# Redesigning a minibinder for 50S ribosomal protein L7

The target was 50S ribosomal protein L7 from an FCB group bacterium, possibly a single domain of it. Its binding site consisted largely of loops, bordered by helices and a short stretch of strand.

Target sequence: MKSRGTPVNQRNDQPSVTGLLGLGVRAGQVRGGAEAVKKSIHGGKSRLVILAGDASEGTKRSFRRLAGSRGVPVLECHTRLELGACLDRAPMAVLSISDRHLASGMLKKASPEGND

Starting binder sequence: SPAKKEKEEFKRDLAKFLKKNPKYLKEVKKLPPDVLKLFIYLQQSLTNDPDGAVTKEEMKALKKRAKVKKPVDDKKLIKFARKMNKDYLKWLQ

A model of the two together, with the target as the first chain:
């Protein structure tokens, strides 16, 4: 009973994390790069950290630890090339999302929808 | 604009590092302008992910962004960028 959208469009072109990233970038809600993300986390302004799937394990471990110490959720998705392209920049291993509603939407898209 | 300030600070920090490291400055000065732009992109990428692999796909995208026209010895450039970036990250600490 919860089905509402046009099935074809939603199946083929549902708002992905990438689509939500585009919105966030235009709204000034995305910071990219190791130093900018660390600053956002330390300043209490980060609501979600995104790690590229192909980032090095050292980088992933470092940011999972830092974000975890501040209670900031971490989502691993996409590649460095894809994350950089969202910002119209060179490959990027890590992003920070400063808007809580955008972060919540991204987490929902990355999770299985069938929460028991 | 804080974002413009941050970009200028990165360029300023890199220039300051090079002034304090003449061996690196000497090598960077040998780079043609388009290759220098590519090299700066490499420094930014490695600063953000120091142990990350620099893939052929990523180098292709960086060369396009830097508008590199002439062939580049990718392996040599990446090796130099990694060596310099290791010292740069220590200097930032």
């Amino acid at each position: 009973m919860k089905s509402r959208g046009t099935p074809v469009n939603q199946r083929n072109d549902q708002p992905s994390v990438t689509g939500l990233l585009g919105l966030g970038v235009r709204a000034g809600q995305v910071r990219g790069g190791a130093e900018a993300v660390k600053k956002s986390i330390h300043g209490g302004k980060s609501r979600l950290v995104i790690l590229a799937g192909d980032a090095s394990e050292g980088t992933k471990r470092s940011f999972r630890r830092l974000a975890g110490s501040r209670g900031v959720p971490v989502l691993e998705c996409h590649t460095r090339l894809e994350l950089g392209a969202c910002l119209d920049r060179a490959p990027m291993a890590v992003l920070s999302i400063s808007d809580r509603h955008l972060a919540s939407g991204m987490l929902k898209k990355a999770s299985p929808e069938g929460n028991d | 604009s804080p974002a413009k300030k941050e970009k200028e600070e990165f360029k300023r920090d890199l220039a300051k590092f090079l002034k304090k490291n003449p061996k690196y400055l000497k090598e960077v000065k040998k780079l043609p302008p388009d290759v220098l732009k590519l090299f700066i992109y490499l420094q930014q990428s490695l600063t953000n992910d120091p142990d990350g692999a620099v893939t052929k796909e990523e180098m292709k995208a960086l060369k396009k962004r830097a508008k590199v026209k002439k062939p580049v010895d990718d392996k040599k450039l990446i090796k130099f960028a990694r060596k310099m970036n290791k010292d740069y990250l220590k200097w930032l600490q």

The site included target residues Gly28, Arg31 to Ala36, Asp54 to Ser56, Thr59, Arg80, Leu81 and Leu87 to Ala93. The binder was a helical protein of 93 residues, and each step mutated the current lead, the best design up to that point. All structures were predicted, and every outcome was inferred from them rather than measured.

## Step 1: Q44E

With Q44E, affinity for the target was predicted to increase greatly. Gln44, in binder helix 3, had made no lasting contact. Glu44 formed a salt bridge with target Arg89 and packed against Arg89, Ala90 and Met92, while binder Ser45 gained hydrogen bonds to target Arg80 and the Pro91 backbone. Glutamine and glutamate are similar in size, so the new charge was the likely cause. This variant became the current lead.

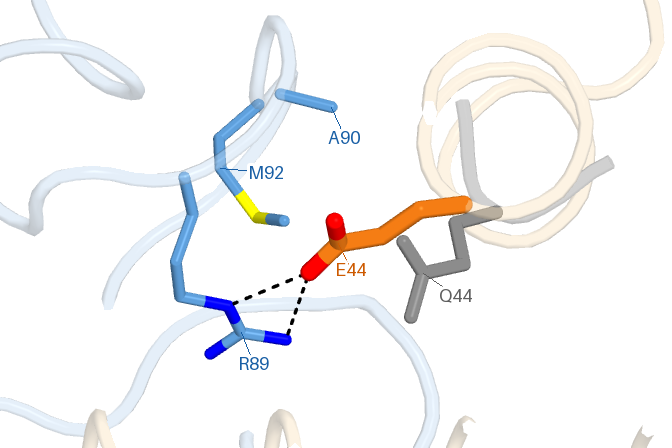
Q44E beside target Arg89, Ala90 and Met92, with the old side chain gray, the new one orange and target residues blue. Only one of the repeated predictions is pictured each time, with dashes for its possible hydrogen bonds; the description keeps to bonds found in a majority of the models.

## Step 2: E44Q+A53E

E44Q+A53E was evaluated for its effect on binding, and the prediction was unfavorable. Restoring Gln44 removed the salt bridge to target Arg89, and binder Ser45 lost its hydrogen bonds. Loop residue 53 still bonded to target Arg80 through its own backbone. The reversion was therefore the likelier cause, although A53E was never tested alone.

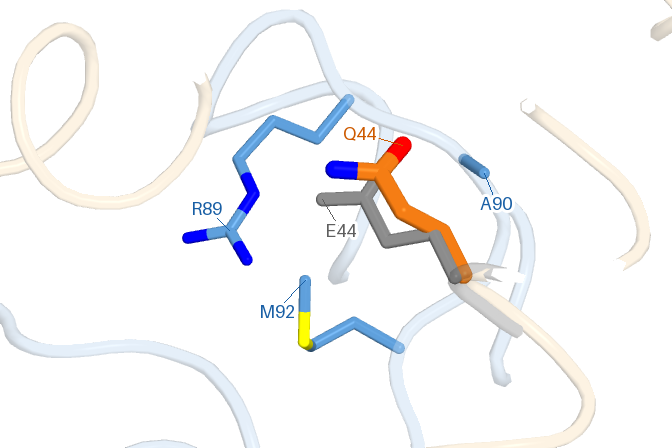
E44Q beside target Arg89, Ala90 and Met92.

## Step 3: D49S

Set against the current lead, D49S was predicted to underperform by a wide margin. Asp49, in the loop after binder helix 3, had hydrogen-bonded to target Ser56 and Thr59 and formed a salt bridge with Arg80. The shorter, uncharged serine gave up this network, and its new hydrogen bond to the target Ala93 backbone was apparently poor compensation.

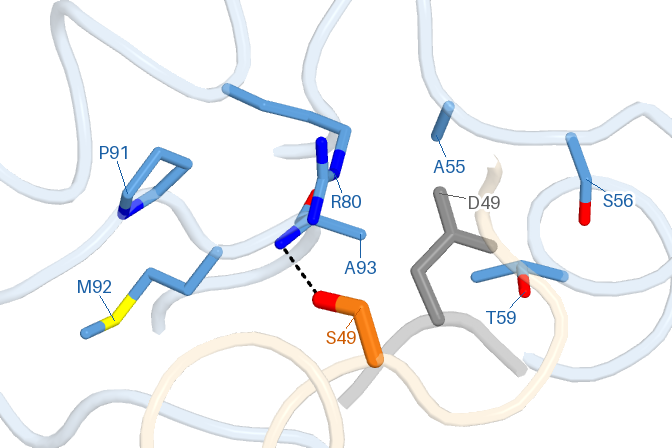
D49S among target Ser56, Thr59, Arg80 and Ala93.

## Step 4: D51G

D51G seemed not to matter for predicted binding and was not retained. Either residue at this binder loop position only grazed target Ser56. Binder Glu44 and Asn48 stopped packing against target Met92, which suggested that those contacts were dispensable.

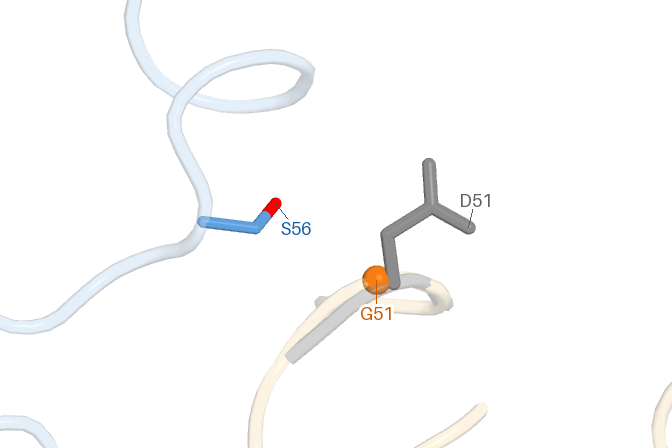
D51G near target Ser56.

## Step 5: K7E

Once K7E was made, the modelled interaction was strengthened. Lys7, in binder helix 1, had hardly reached target Asp88 and Arg89, whereas Glu7 lay against Arg89. Binder Ala3 gained a backbone hydrogen bond to that arginine, and binder Lys4 engaged target Asp88, although binder Ser45 lost its hydrogen bonds. Reversing a positive charge near Arg89 plausibly let helix 1 settle against the target. K7E joined Q44E in the current lead.

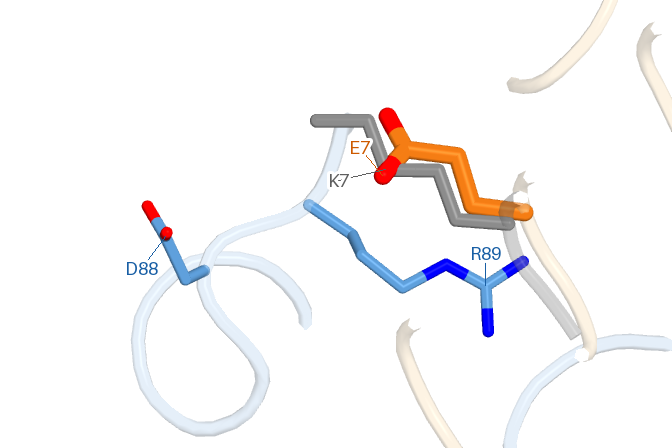
K7E beside target Asp88 and Arg89.

## Step 6: E44M

Engineered into the current lead, E44M greatly loosened predicted binding. Methionine could not replace the salt bridge to target Arg89 and found no stable contact of its own. Binder Pro2 and Ala3 also lost contacts. Together with the glutamine variants, this pointed to a need for negative charge at position 44.

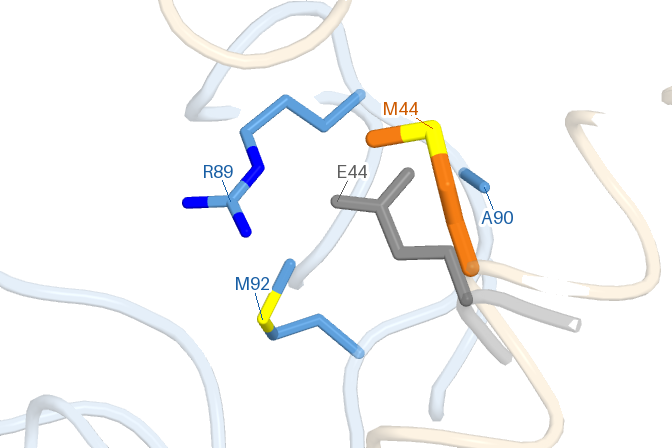
E44M beside target Arg89, Ala90 and Met92.

## Step 7: N48Y+P50Y

With N48Y+P50Y, affinity was expected to fall sharply. Asn48, in binder helix 3, had hydrogen-bonded to the target Ala34 backbone. Tyr48 kept the packing against target Gly33 and Met92 but bonded to Arg89 instead. In the binder loop, Pro50 had brushed target Thr59, and Tyr50 found no steady partner. Bulk at 48 or loss of the loop-stiffening proline could each have contributed.

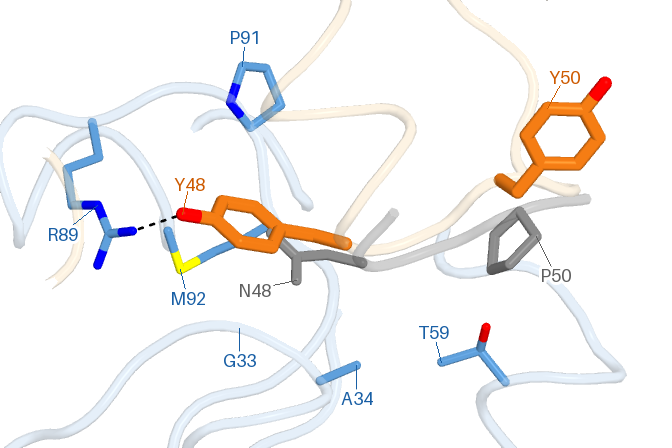
N48Y+P50Y near target Gly33, Ala34, Thr59, Arg89 and Met92.

## Step 8: D49S+D51P

When D49S+D51P was evaluated, the predicted effect on binding was strongly unfavorable. Ser49 hydrogen-bonded to target Arg80 and the Ala93 backbone, but the salt bridge and the bonds to Ser56 and Thr59 were gone. Binder Pro51, like the aspartate before it, stayed peripheral. D49S alone had been similarly costly, so it probably accounted for the result.

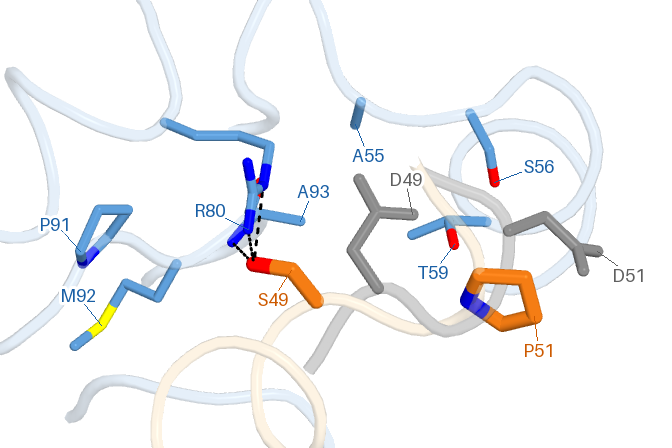
D49S+D51P near target Ser56, Thr59, Arg80 and Ala93.

## Step 9: P2L+N48F

The pair P2L+N48F underperformed the current lead in the predictions. In binder helix 1, Leu2 kept proline's contact with target Arg31 but not with Gly28. Phe48 rested against target Gly33 and Met92 without the hydrogen bond to Ala34, and binder Glu6 lost its hold on target Gly32 and Ala36. An aromatic residue at 48 again accompanied a decline, though again not in isolation.

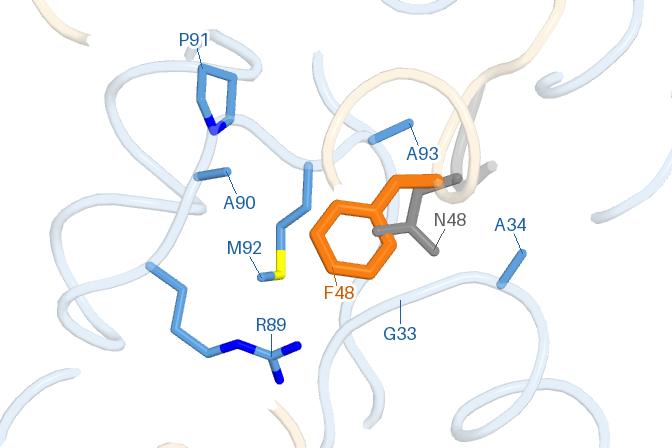
N48F beside target Gly33, Ala34 and Met92.

## Step 10: P2R+E58D

P2R+E58D appeared to make little difference to computed binding and was set aside. Arg2 placed a like charge against target Arg31. In binder helix 4, Asp58 kept glutamate's salt bridge to target Arg80 but lost both the packing against Leu81 and Pro91 and the close approach to negatively charged Asp54, effects that may have cancelled. Binder Asp49 also lost its salt bridge, hinting that its hydrogen bonds mattered more.

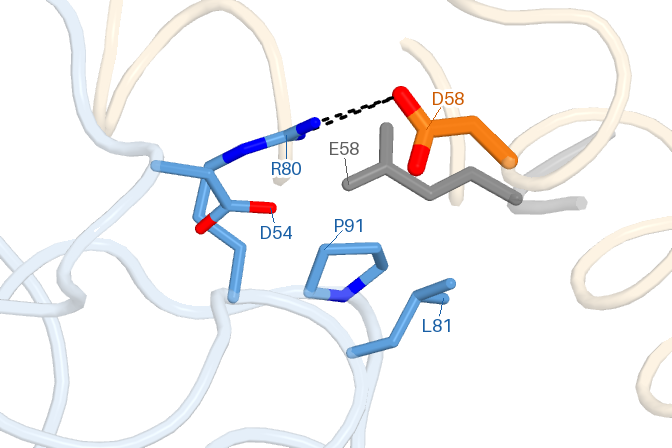
E58D among target Asp54, Arg80, Leu81 and Pro91.

## Step 11: Y41T

After Y41T was made, the modelled interaction was preserved, and the current lead stayed unchanged. Threonine at this helix 3 position touched target Ala90 as tyrosine had, so the aromatic ring seemed unnecessary.

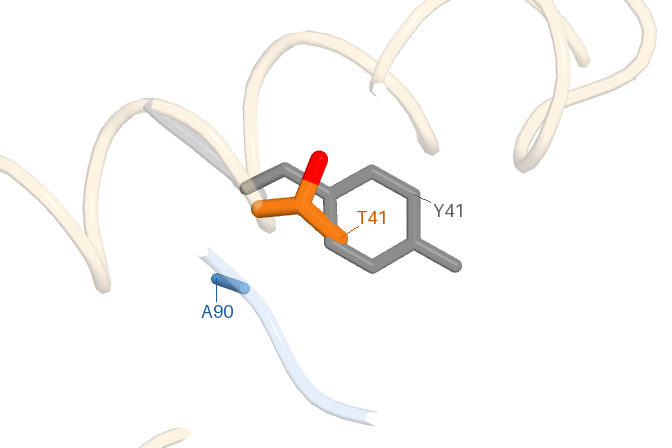
Y41T beside target Ala90.

## Step 12: D49L

Introduced into the current lead, D49L loosened predicted binding severely. Leucine packed against target Arg80, Met92 and Ala93, but its side chain could not hydrogen-bond to Ser56 or Thr59 or pair with a charge. Because leucine roughly resembles aspartate in shape, the result suggested that this pocket required the carboxylate.

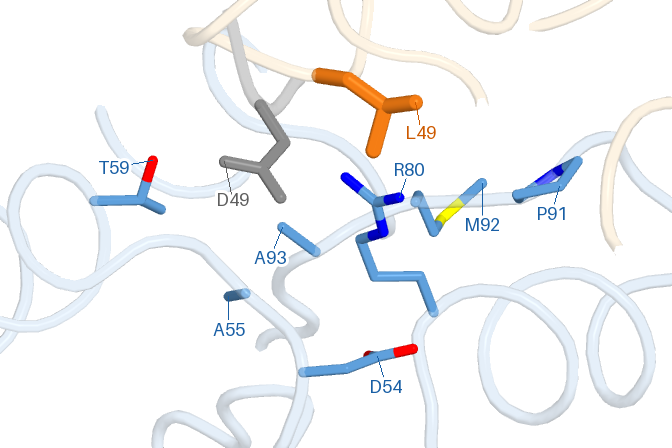
D49L among target Thr59, Arg80, Met92 and Ala93.

## Step 13: M59I

With M59I, affinity was expected to stay about the same. Neither side chain at this position in binder helix 4 made sustained contact with the target, and the mutation was not kept.

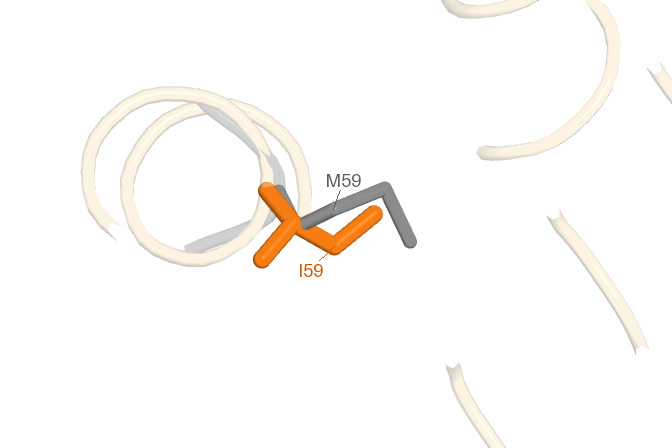
M59I, with no target residue close enough to be drawn.

## Step 14: P2E+E8I

P2E+E8I was assessed for its effect on binding, and the prediction was neutral. Glu2 retained the packing against target Gly28 and Arg31 and added a salt bridge to Arg31, while binder position 8, also in helix 1, remained out of contact. A salt bridge at the rim of an interface may barely repay the cost of shedding water. Neither mutation was carried forward.

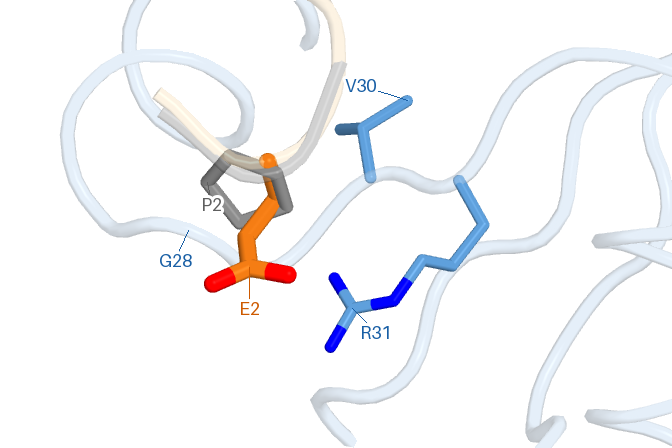
P2E beside target Gly28, Val30 and Arg31.

## Step 15: R65Y

Compared with the current lead, R65Y was predicted to bind less well. Arg65, in binder helix 4, had held target Asp88 through a salt bridge and a hydrogen bond to its backbone. Tyrosine merely skimmed target Leu81 and Arg89, so losing those polar contacts was the probable cause.

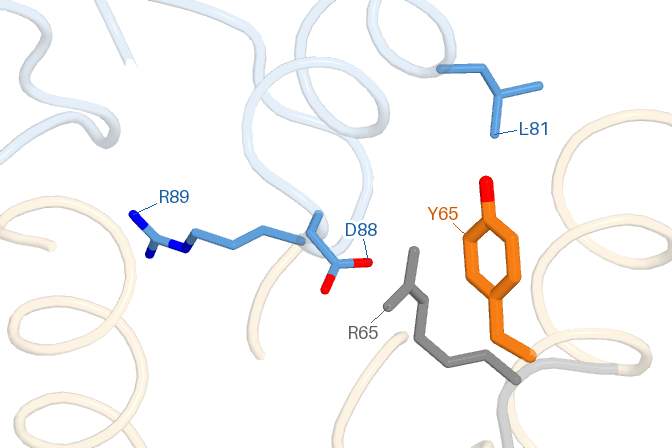
R65Y near target Leu81, Asp88 and Arg89.

## Step 16: E9K+L25F

E9K+L25F seemed to have no real bearing on predicted binding and was not adopted. These positions, in binder helices 1 and 2 respectively, had no persistent target contact before or after mutation.

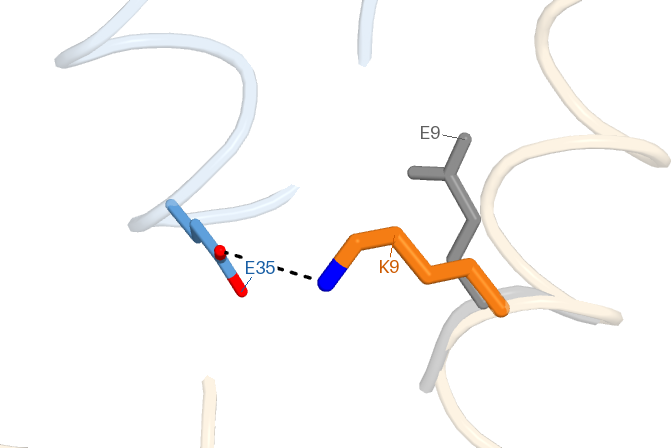
E9K with target Glu35.

## Step 17: E57L

Once E57L was made, the computed interaction remained much as in the current lead. Glu57, in binder helix 4, had only brushed target Leu81, whereas leucine packed against it. The added hydrophobic contact brought no evident benefit, and Glu57 stayed.

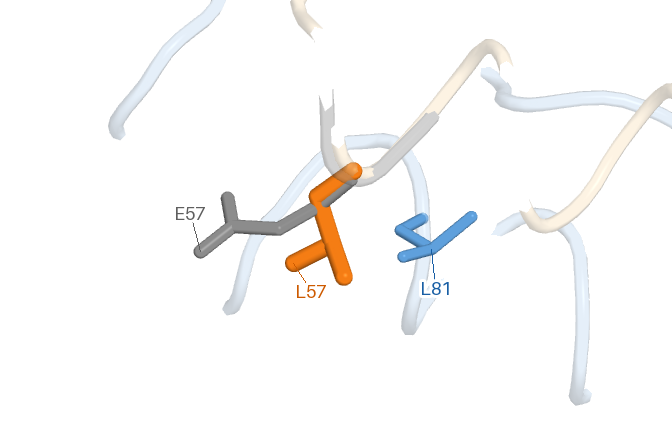
E57L beside target Leu81.

## Step 18: N48S+E58M

Built into the current lead, N48S+E58M tightened predicted binding. Ser48 stayed against target Met92 and hydrogen-bonded to the backbone of Ala93 in place of Ala34. Met58 gave up the salt bridge to target Arg80 but packed against Arg80, Leu81 and Pro91 without placing a negative charge near Asp54. Binder Ser45 and Arg65 gained hydrogen bonds to the target backbone as well.

Unlike Asp58 in step 10, methionine appeared to relieve repulsion while keeping the packing. Neither mutation was tested alone, however, so the gain could be assigned only to the pair. Both entered the current lead.

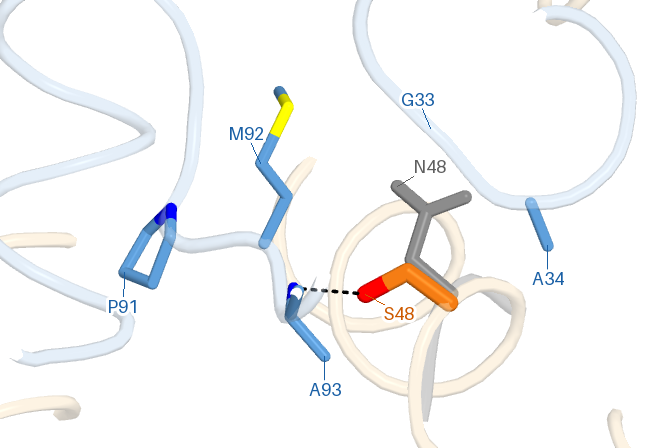
N48S beside target Ala34, Met92 and Ala93.

## Step 19: E57R+R65M

With E57R+R65M, affinity was predicted to drop steeply. The variant could not be placed reliably on the target, so its contacts were unknown. Beforehand, binder Glu57 had scarcely met target Leu81, while binder Arg65 had paired with target Asp88 and bonded to the Asp88 and Arg89 backbone. Step 15 made the loss of Arg65 a plausible cause, but E57R may have contributed.

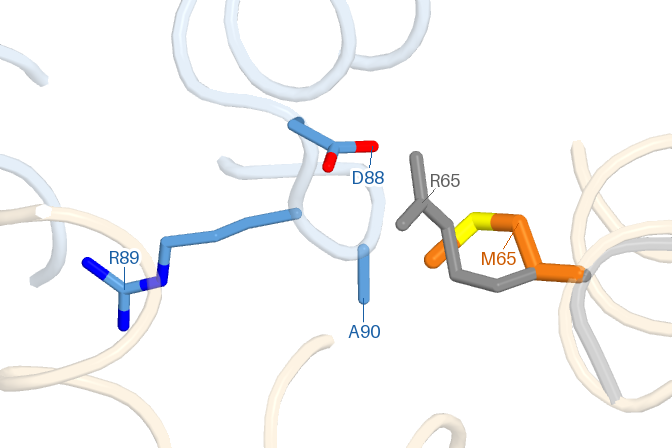
R65M, laid onto the earlier design's pose, near target Asp88, Arg89 and Ala90.

## The final design and what the target favors

The best design came from step 18. It carried K7E+Q44E+N48S+E58M, had a confidently modelled interface, and was predicted to bind far better than the start.

Final binder sequence: SPAKKEEEEFKRDLAKFLKKNPKYLKEVKKLPPDVLKLFIYLQESLTSDPDGAVTKEMMKALKKRAKVKKPVDDKKLIKFARKMNKDYLKWLQ

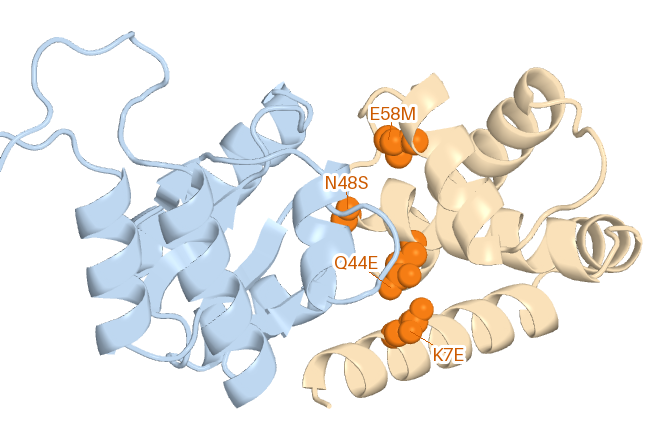
The final complex, with the target pale blue, the binder pale orange and side chains that differ from the start as orange spheres.

The predictions favored an interface carried by three charged binder residues: Glu44 paired with target Arg89, Asp49 set among target Ser56, Thr59 and Arg80, and Arg65 holding target Asp88. They also preferred glutamate to lysine at binder position 7, beside target Arg89. A small polar serine at 48 and a nonpolar methionine at 58 were favored together, the first reaching the target backbone and the second covering target Leu81 and Pro91.

The changes to avoid were uncharged replacements at binder positions 44, 49 and 65 and, less certainly, aromatic residues at 48. Extra packing at 57, a salt bridge from position 2 and mutations away from the interface offered no clear predicted gain. Above all, the models favored matching the charges around target Asp88 and Arg89 and supplying hydrogen-bond partners to Ser56 and Thr59.